# Fitting a minibinder to thiamine phosphate synthase

This site on Nitrosomonas thiamine phosphate synthase posed a mixed chemical problem. Its helices and loops placed hydrophobic side chains among charged groups and exposed backbone, so a binder had to cover greasy surface while offering partners to the polar atoms it shielded from water.

Target sequence: MRNRKKILAVPGVEPVKQAGIGGLYAITPDIADTGRLCNAVHQVLAGGAHLLQYRNKSAGKHLRLAQATALQRLCKQFQVPLIINDHLDLAMEIDAEGLHVGGGDISPQIARCHFGQDKIIGVSCYNQLDRAIEAENAGADYAAFGAFYPSMTKAVTYQASIDLLVTARKQLSIPVVAIGGINLDNVGTLVAHGCHAVAVSNALFDAKNIRKTSQEFTRLFNQS

Starting 94-residue helical minibinder: GNEKILELLEEIKKLIEKAKKTGDEKDQEEIFDLFLEIFEEYEKQDVSKEVIKEIVEALLDFRQNFGKYGERKYPEVYKEFRKLSWEIYKKYKS

Predicted complex (target, then binder):
């Protein structure tokens, strides 16, 4: 059956990676109702979020597919890459723009082999610079560090310092993303010390005015 | 059994080494076609854990050395190739 795949080839597609990992990187909370999720994400995107990660830990496979498909349509309207958390099967099925993997997940190198050369692959590095160096060498497009600040809903098991952020910015060539407990009161310090992007979930999606809060985060990166 | 897959893998290993030396796109296209043959044979039979490991190792070697080749030229074929490659990789990990 060698030749059946060759007949379907469609030459001429440009292999362009999404550039510019920076700014507000919104991460969805667990929202079961797809309509509510899409309404919230629409406001986040309209406010200027630069990336969106779809994450839903409590959902089953069928709900994740439905939600990710709906969010991809929204993200395309705003020209924002959709990043799928953990689930390479889902990312491949919808042909998402990117994948984010953590510890215990497949390596960035293996994800690249199966997902494609033009995709965004990001890696959770916790508070460990060595993990980020390994991720960069394995072909990751960004390294995420955290948690920078405590969360009222989670026990803090790993804490990233500003010194880690400064050191990572000196030693890595790939963008540095800060995550964990970030809100409008503490984000300024992270931007001042050189993170390329801030990943925000509850402080954004639980805001009284999601669109305005998204604008406020986004403006911090436009001032430099 | 798995004898045809092992024969195809032996051919692939030789061609990978040749393609590393020559850089010839034709050698890389032949390796790709042999993997499609392996995928077809894989679907027809139960494949031992040891043979699955060899398929995965050869796939990773091919993609790491020639990962950008052909994806621009044949994007839909390579998308399907990556899906099949991932299904086999998942069996290796299970």
């Amino acid at each position: 059956m060698r030749n059946r795949k060759k007949i379907l080839a469609v030459p001429g597609v440009e292999p362009v990676k999404q550039a510019g990992i920076g700014g507000l990187y919104a991460i969805t909370p667990d929202i079961a109702d797809t309509g509510r999720l899409c309404n919230a994400v629409h406001q986040v995107l309209a406010g200027g979020a630069h990336l969106l990660q779809y994450r839903n830990k409590s959902a089953g496979k069928h709900l994740r597919l439905a939600q990710a498909t709906a969010l991809q349509r929204l993200c395309k309207q705003f020209q924002v890459p959709l990043i799928i958390n953990d689930h390479l099967d889902l990312a491949m099925e919808i042909d998402a723009e990117g994948l984010h993997v953590g510890g215990g997940d497949i390596s960035p190198q293996i994800a690249r082999c199966h997902f494609g050369q033009d995709k965004i692959i990001g890696v959770s590095c916790y508070n460990q610079l060595d993990r980020a160096i390994e991720a960069e060498n394995a072909g990751a497009d960004y390294a995420a560090f955290g948690a920078f600040y405590p969360s009222m809903t989670k026990a803090v098991t790993y804490q990233a310092s500003i010194d880690l952020l400064v050191t990572a910015r000196k030693q890595l060539s790939i963008p540095v993303v800060a995550i964990g407990g970030i809100n409008l009161d503490n984000v300024g310090t992270l931007v001042a010390h050189g993170c390329h992007a801030v990943a925000v979930s509850n402080a954004l999606f639980d805001a009284k005015n999601i669109r305005k809060t998204s604008q406020e985060f986004t403006r911090l990166f436009n001032q430099s | 059994g798995n004898e045809k897959i092992l024969e195809l893998l032996e051919e692939i290993k030789k061609l990978i080494e040749k393609a590393k030396k020559t850089g010839d796109e034709k050698d890389q296209e032949e390796i790709f076609d042999l993997f499609l043959e392996i995928f077809e044979e894989y679907e027809k039979q139960d494949v031992s854990k040891e043979v699955i490991k060899e398929i995965v190792e050869a796939l990773l070697d091919f993609r790491q050395n020639f990962g950008k080749y052909g994806e621009r030229k044949y994007p839909e074929v390579y998308k399907e190739f990556r899906k099949l490659s991932w299904e086999i990789y998942k069996k290796y990990k299970s």

All structures and effects on binding were computed, not measured. In each round, a script made one mutation in the running best.

## Round 1: W86→F

Binding was evaluated for W86→F, which was predicted to hurt it greatly. On binder helix 4, the tryptophan had nestled against target L88, D89, M92, I106 and H114 and hydrogen-bonded to D89. The variant could not be placed reliably, perhaps because phenylalanine is smaller and lacks a ring NH.

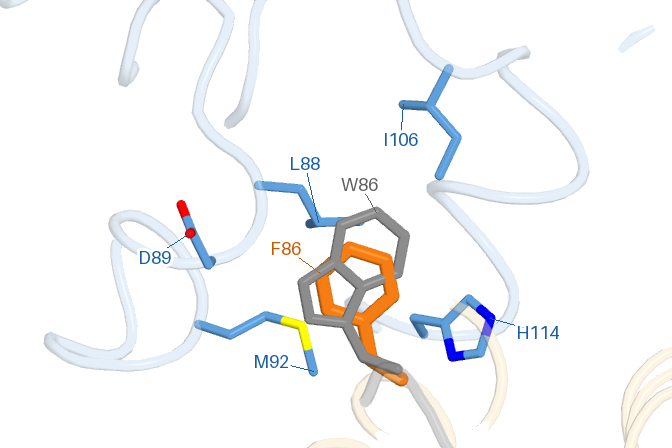
W86→F beside target L88, D89, M92, I106 and H114, with the old side chain gray, the new one orange and target residues blue. Each close-up shows one of several predicted models, with close polar atoms joined by dashes; the text follows the consensus of the predictions, so the two can differ.

## Round 2: E80→Q

The model indicated that E80→Q weakened the interface. Neither side chain at this helix 4 position held a steady target contact. Elsewhere, binder E71 came close to the similarly charged target D118, a possible indirect cost, but the local contacts offered no explanation.

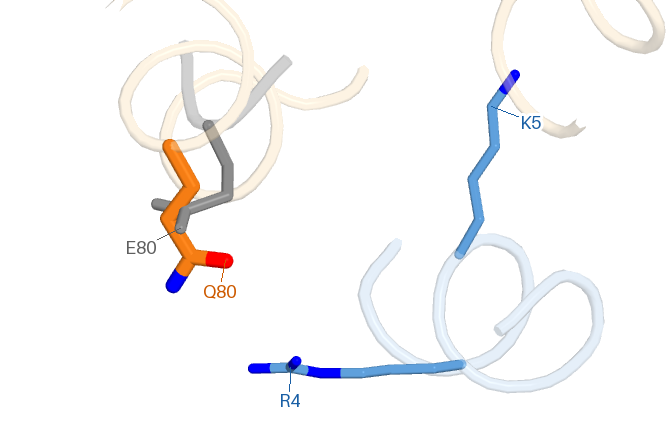
E80→Q with target R4 and K5.

## Round 3: E37→W

For the E37→W variant, predicted affinity fell relative to the running best. The glutamate, on helix 2, had formed a salt bridge with target R2, and with tryptophan the binder's placement became uncertain. Trading a complementary charge for a bulky neutral ring was a plausible cause.

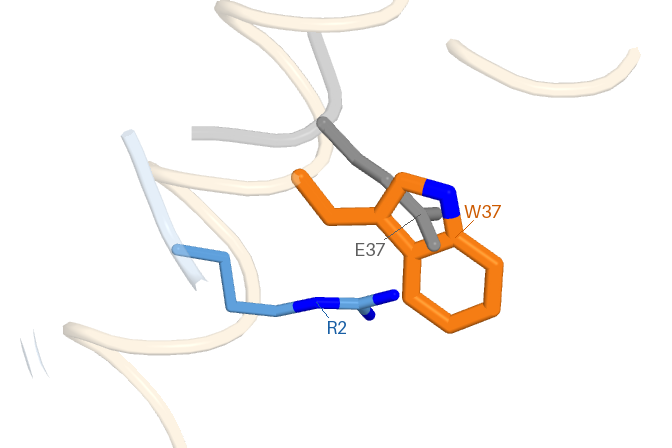
E37→W with target R2.

## Round 4: W86→I

With W86→I in place, the binder was expected to bind far worse. No dependable complex emerged. Isoleucine is hydrophobic but branched and compact, so it probably could neither cover the surface around target L88, M92 and H114 nor replace the hydrogen bond to D89.

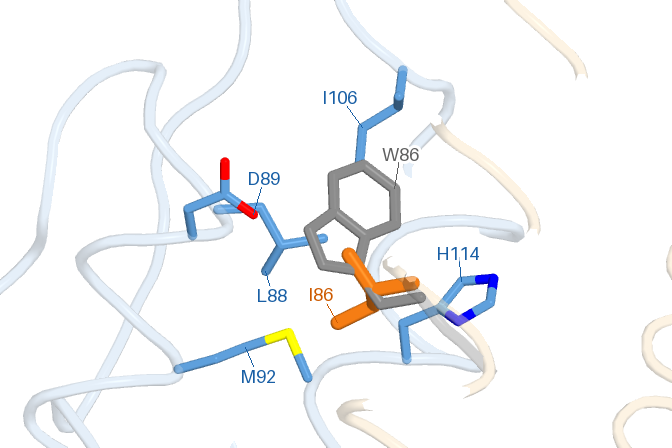
W86→I laid onto the earlier design's pose, with target L88, D89, M92, I106 and H114.

## Round 5: V77→Q

The computed consequence of V77→Q for complex formation was a large gain, and the variant became the running best. The valine, on helix 4, had only grazed target L8 and A9, and glutamine made no consistent contact. A polar side chain may have suited this edge of the interface, but the contacts did not explain the gain.

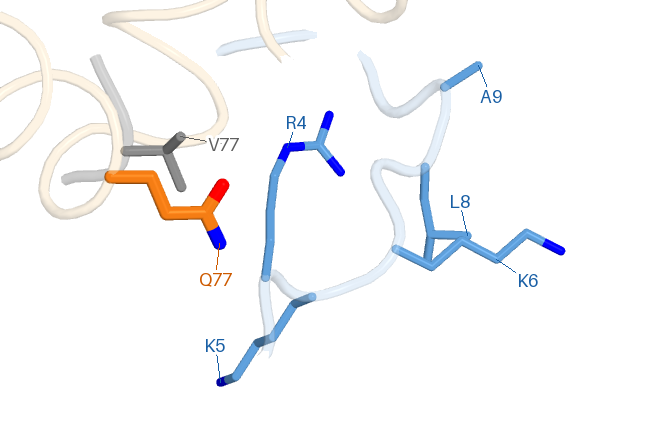
V77→Q with target R4, K5, K6, L8 and A9.

## Round 6: W86→R

Evaluated with Q77 carried forward, W86→R badly hurt predicted binding. Tryptophan had still rested on target L88, M92 and H114 and hydrogen-bonded to D89, whereas the arginine variant found no convincing position. Arginine can pair with aspartate, but its flexible, charged side chain was presumably a poor substitute for a broad ring.

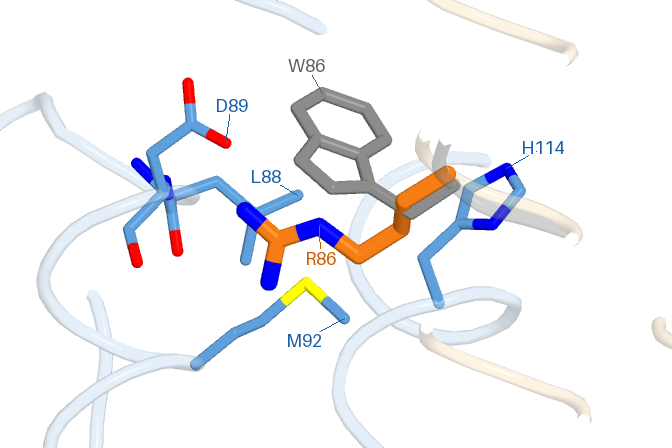
W86→R laid onto the earlier design's pose, with target L88, D89, M92 and H114.

## Round 7: F81→Y

According to the model, F81→Y greatly weakened the interface. Neither ring on helix 4 touched the target consistently, yet the binder shifted and its K90 stopped packing against target D89. The added hydroxyl may have disturbed the binder's own packing, although the contacts did not establish this.

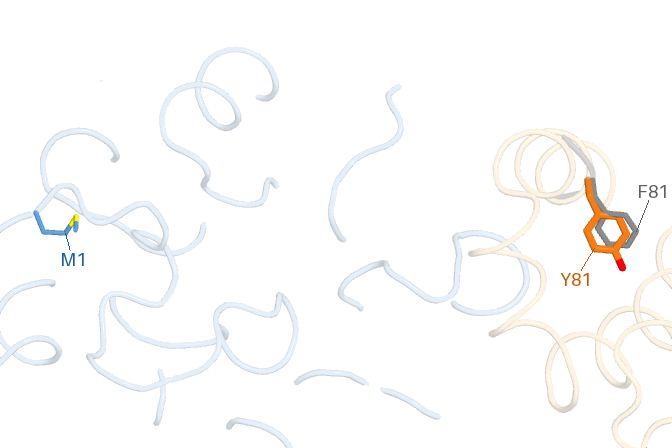
F81→Y with target M1.

## Round 8: K79→E

For K79→E, predicted affinity dropped far below that of the running best. The lysine, on helix 4, had lain against target D95 in a salt bridge, and the variant had no reliable binding mode. Reversing the charge likely turned attraction into repulsion.

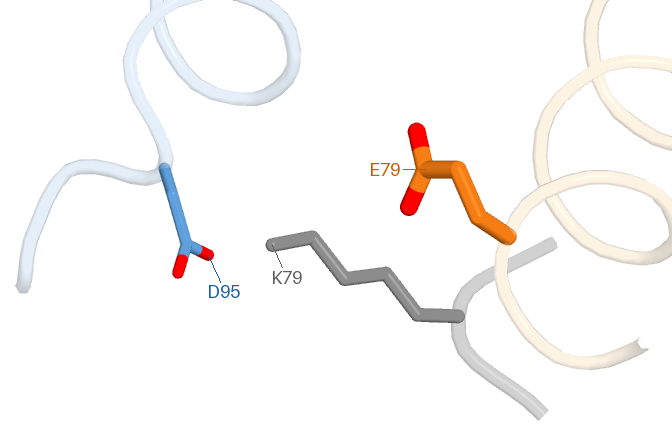
K79→E laid onto the earlier design's pose, with target D95.

## Round 9: K68→L

With K68→L, the binder was predicted to hold the target much less well. The lysine on helix 3 had leaned against target Q117, whereas leucine only brushed it and the binder moved. A shorter, branched hydrocarbon may have lacked the reach and polarity suited to this target loop.

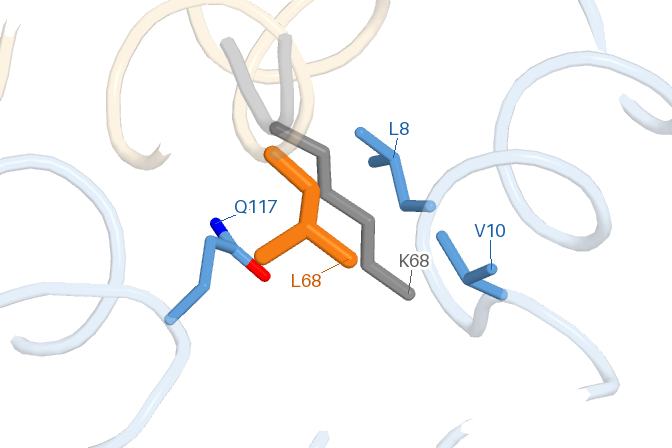
K68→L with target L8, V10 and Q117, the old binder laid onto the new pose.

## Round 10: E71→D

E71→D brought a gain in modelled complex formation and joined Q77 in the running best. On helix 3, aspartate gave up glutamate's contact with target G116 but still touched Q117 and hydrogen-bonded to its backbone. Binder R72 gained a salt bridge to target D118, and binder Y74 settled against target L8. Shortening the acid by one methylene may have let these neighbours fit better.

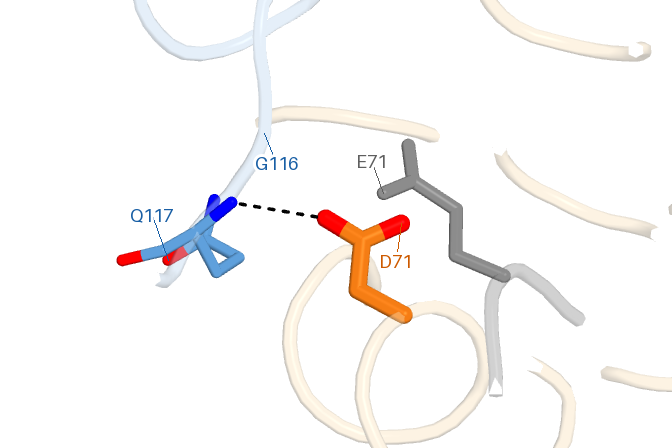
E71→D with target G116 and Q117.

## Round 11: S85→A

When evaluated, S85→A neither clearly helped nor hurt predicted binding, and it was not kept. The serine on helix 4 had hydrogen-bonded to target H114, which alanine scarcely reached. The backbone hydrogen bond from binder W86 to that histidine also disappeared, suggesting that these bonds offered little net benefit.

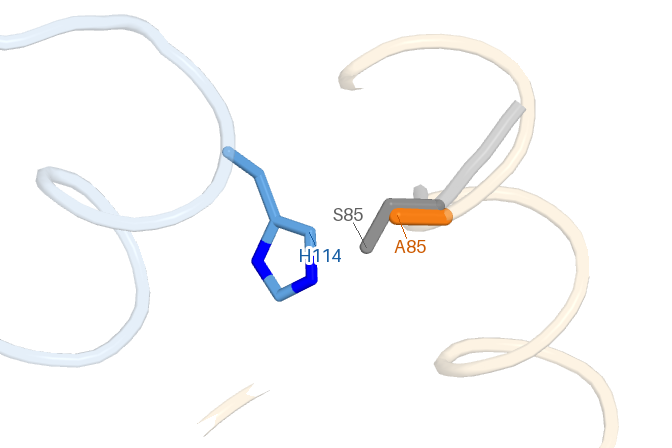
S85→A with target H114.

## Round 12: W86→H

The model found that W86→H weakened the interface. Histidine still lay against target L88, D89, M92 and H114, but lost I106 and the hydrogen bonds to D89 and H114. Binder K83 gained contact with target M92, while binder L60 and Y74 parted from target I110 and L8, respectively. A small nitrogen-containing ring apparently imitated tryptophan only in part.

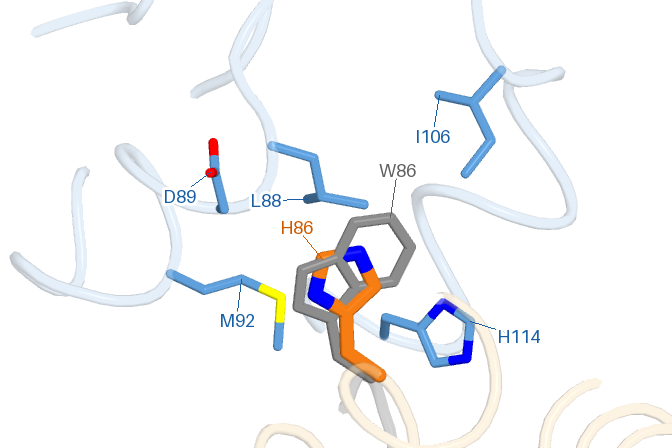
W86→H with target L88, D89, M92, I106 and H114.

## Round 13: K79→V

For the K79→V variant, computed affinity fell steeply. Valine formed no lasting contact in place of the salt bridge to target D95, and binder W86 no longer packed against target D89. Because a neutral replacement was costly too, the earlier glutamate result probably reflected lost attraction and not repulsion alone.

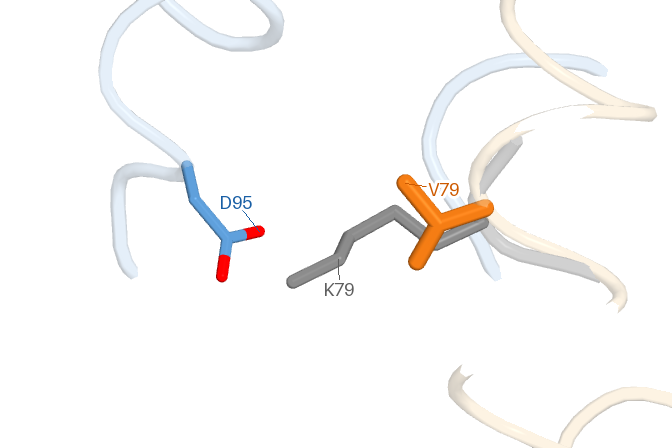
K79→V with target D95.

## Round 14: D71→V

With D71→V in place, binding was expected to be far worse. Aspartate had hydrogen-bonded to the backbone of target Q117, and the valine variant could not be positioned with confidence. Both acids tried here could accept that bond, so valine's inability to do so was a likely cause.

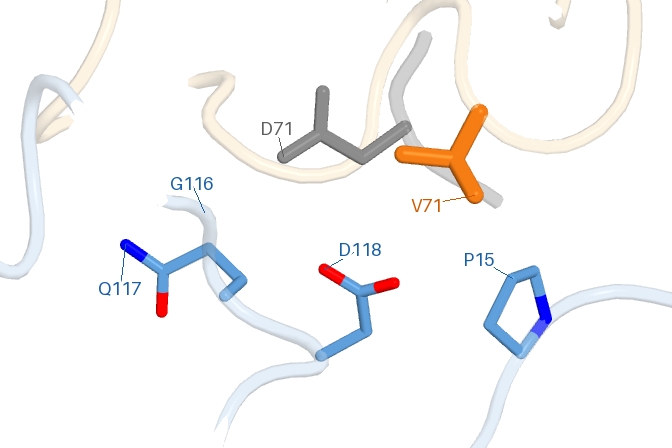
D71→V with target P15, G116, Q117 and D118.

## Round 15: K73→L

For complex formation, K73→L meant a predicted loss. At the end of helix 3, the lysine's backbone had hydrogen-bonded to that of target G12, whereas leucine merely skimmed target L8 and V10. The binder shifted, and its W86 lost the backbone bond to target H114. Leucine has the same backbone groups, so the effect was probably one of positioning.

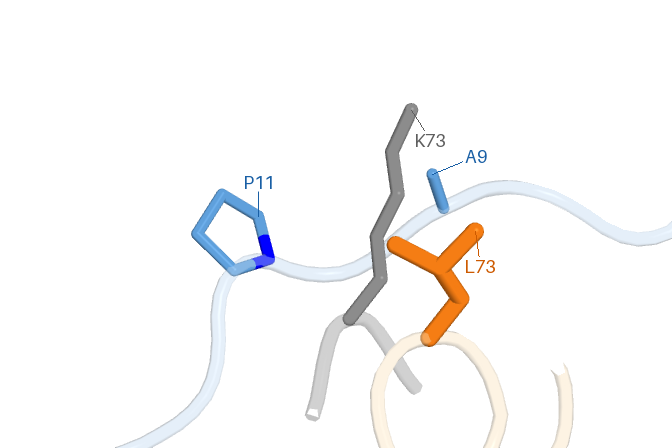
K73→L with target A9 and P11.

## Round 16: D33→N

Binding was modelled for D33→N, which left it about level, so the running best stood. On helix 2, aspartate had made only glancing contact with target R4 and K5. Asparagine rested against target K6, and binder R72 added packing against target D118. The negative charge here seemed dispensable.

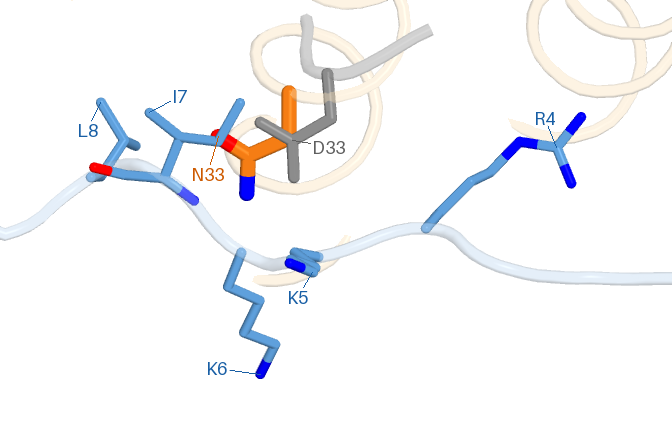
D33→N with target R4, K5, K6, I7 and L8.

## The overall best design

The best design carried V77→Q/E71→D. Its predicted binding was far better than the starting design's, and its interface was modelled with confidence.

Final sequence: GNEKILELLEEIKKLIEKAKKTGDEKDQEEIFDLFLEIFEEYEKQDVSKEVIKEIVEALLDFRQNFGKYGDRKYPEQYKEFRKLSWEIYKKYKS

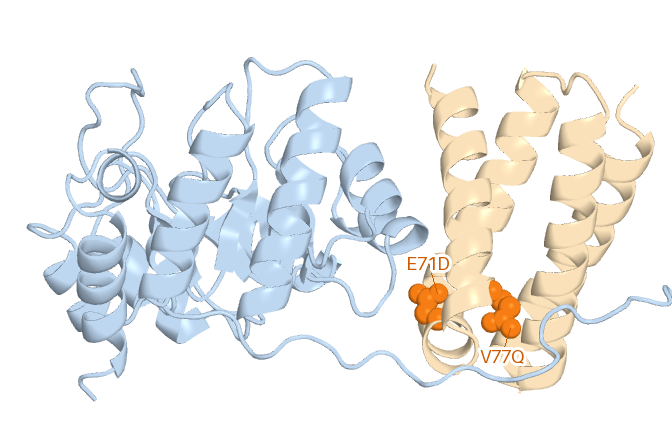
The whole final complex, with the target pale blue, the binder pale orange and the V77→Q/E71→D side chains as orange spheres.

## What the target wanted from a binder

On binder helix 4, the predictions favored tryptophan at 86, covering the patch around target L88, M92, I106 and H114 while hydrogen-bonding to D89, and lysine at 79, opposite target D95. They preferred glutamine to valine at 77. That glutamine touched target I7 in the final complex, although its benefit had appeared without this contact.

On helix 3, they favored a short acid at 71 for the backbone of target Q117, and lysine over leucine at 68 and 73. Binder L60 and Y89 covered target I110, and binder R63 and R82 bonded to the target's backbone, but these positions were never varied.

The predictions argued against replacing binder W86, removing the positive charge at 79, or putting hydrophobic side chains at 37, 68, 71 or 73. Modest changes at 33 and 85 were tolerated, whereas binder E80 and F81 were best left alone despite having no steady contact with the target.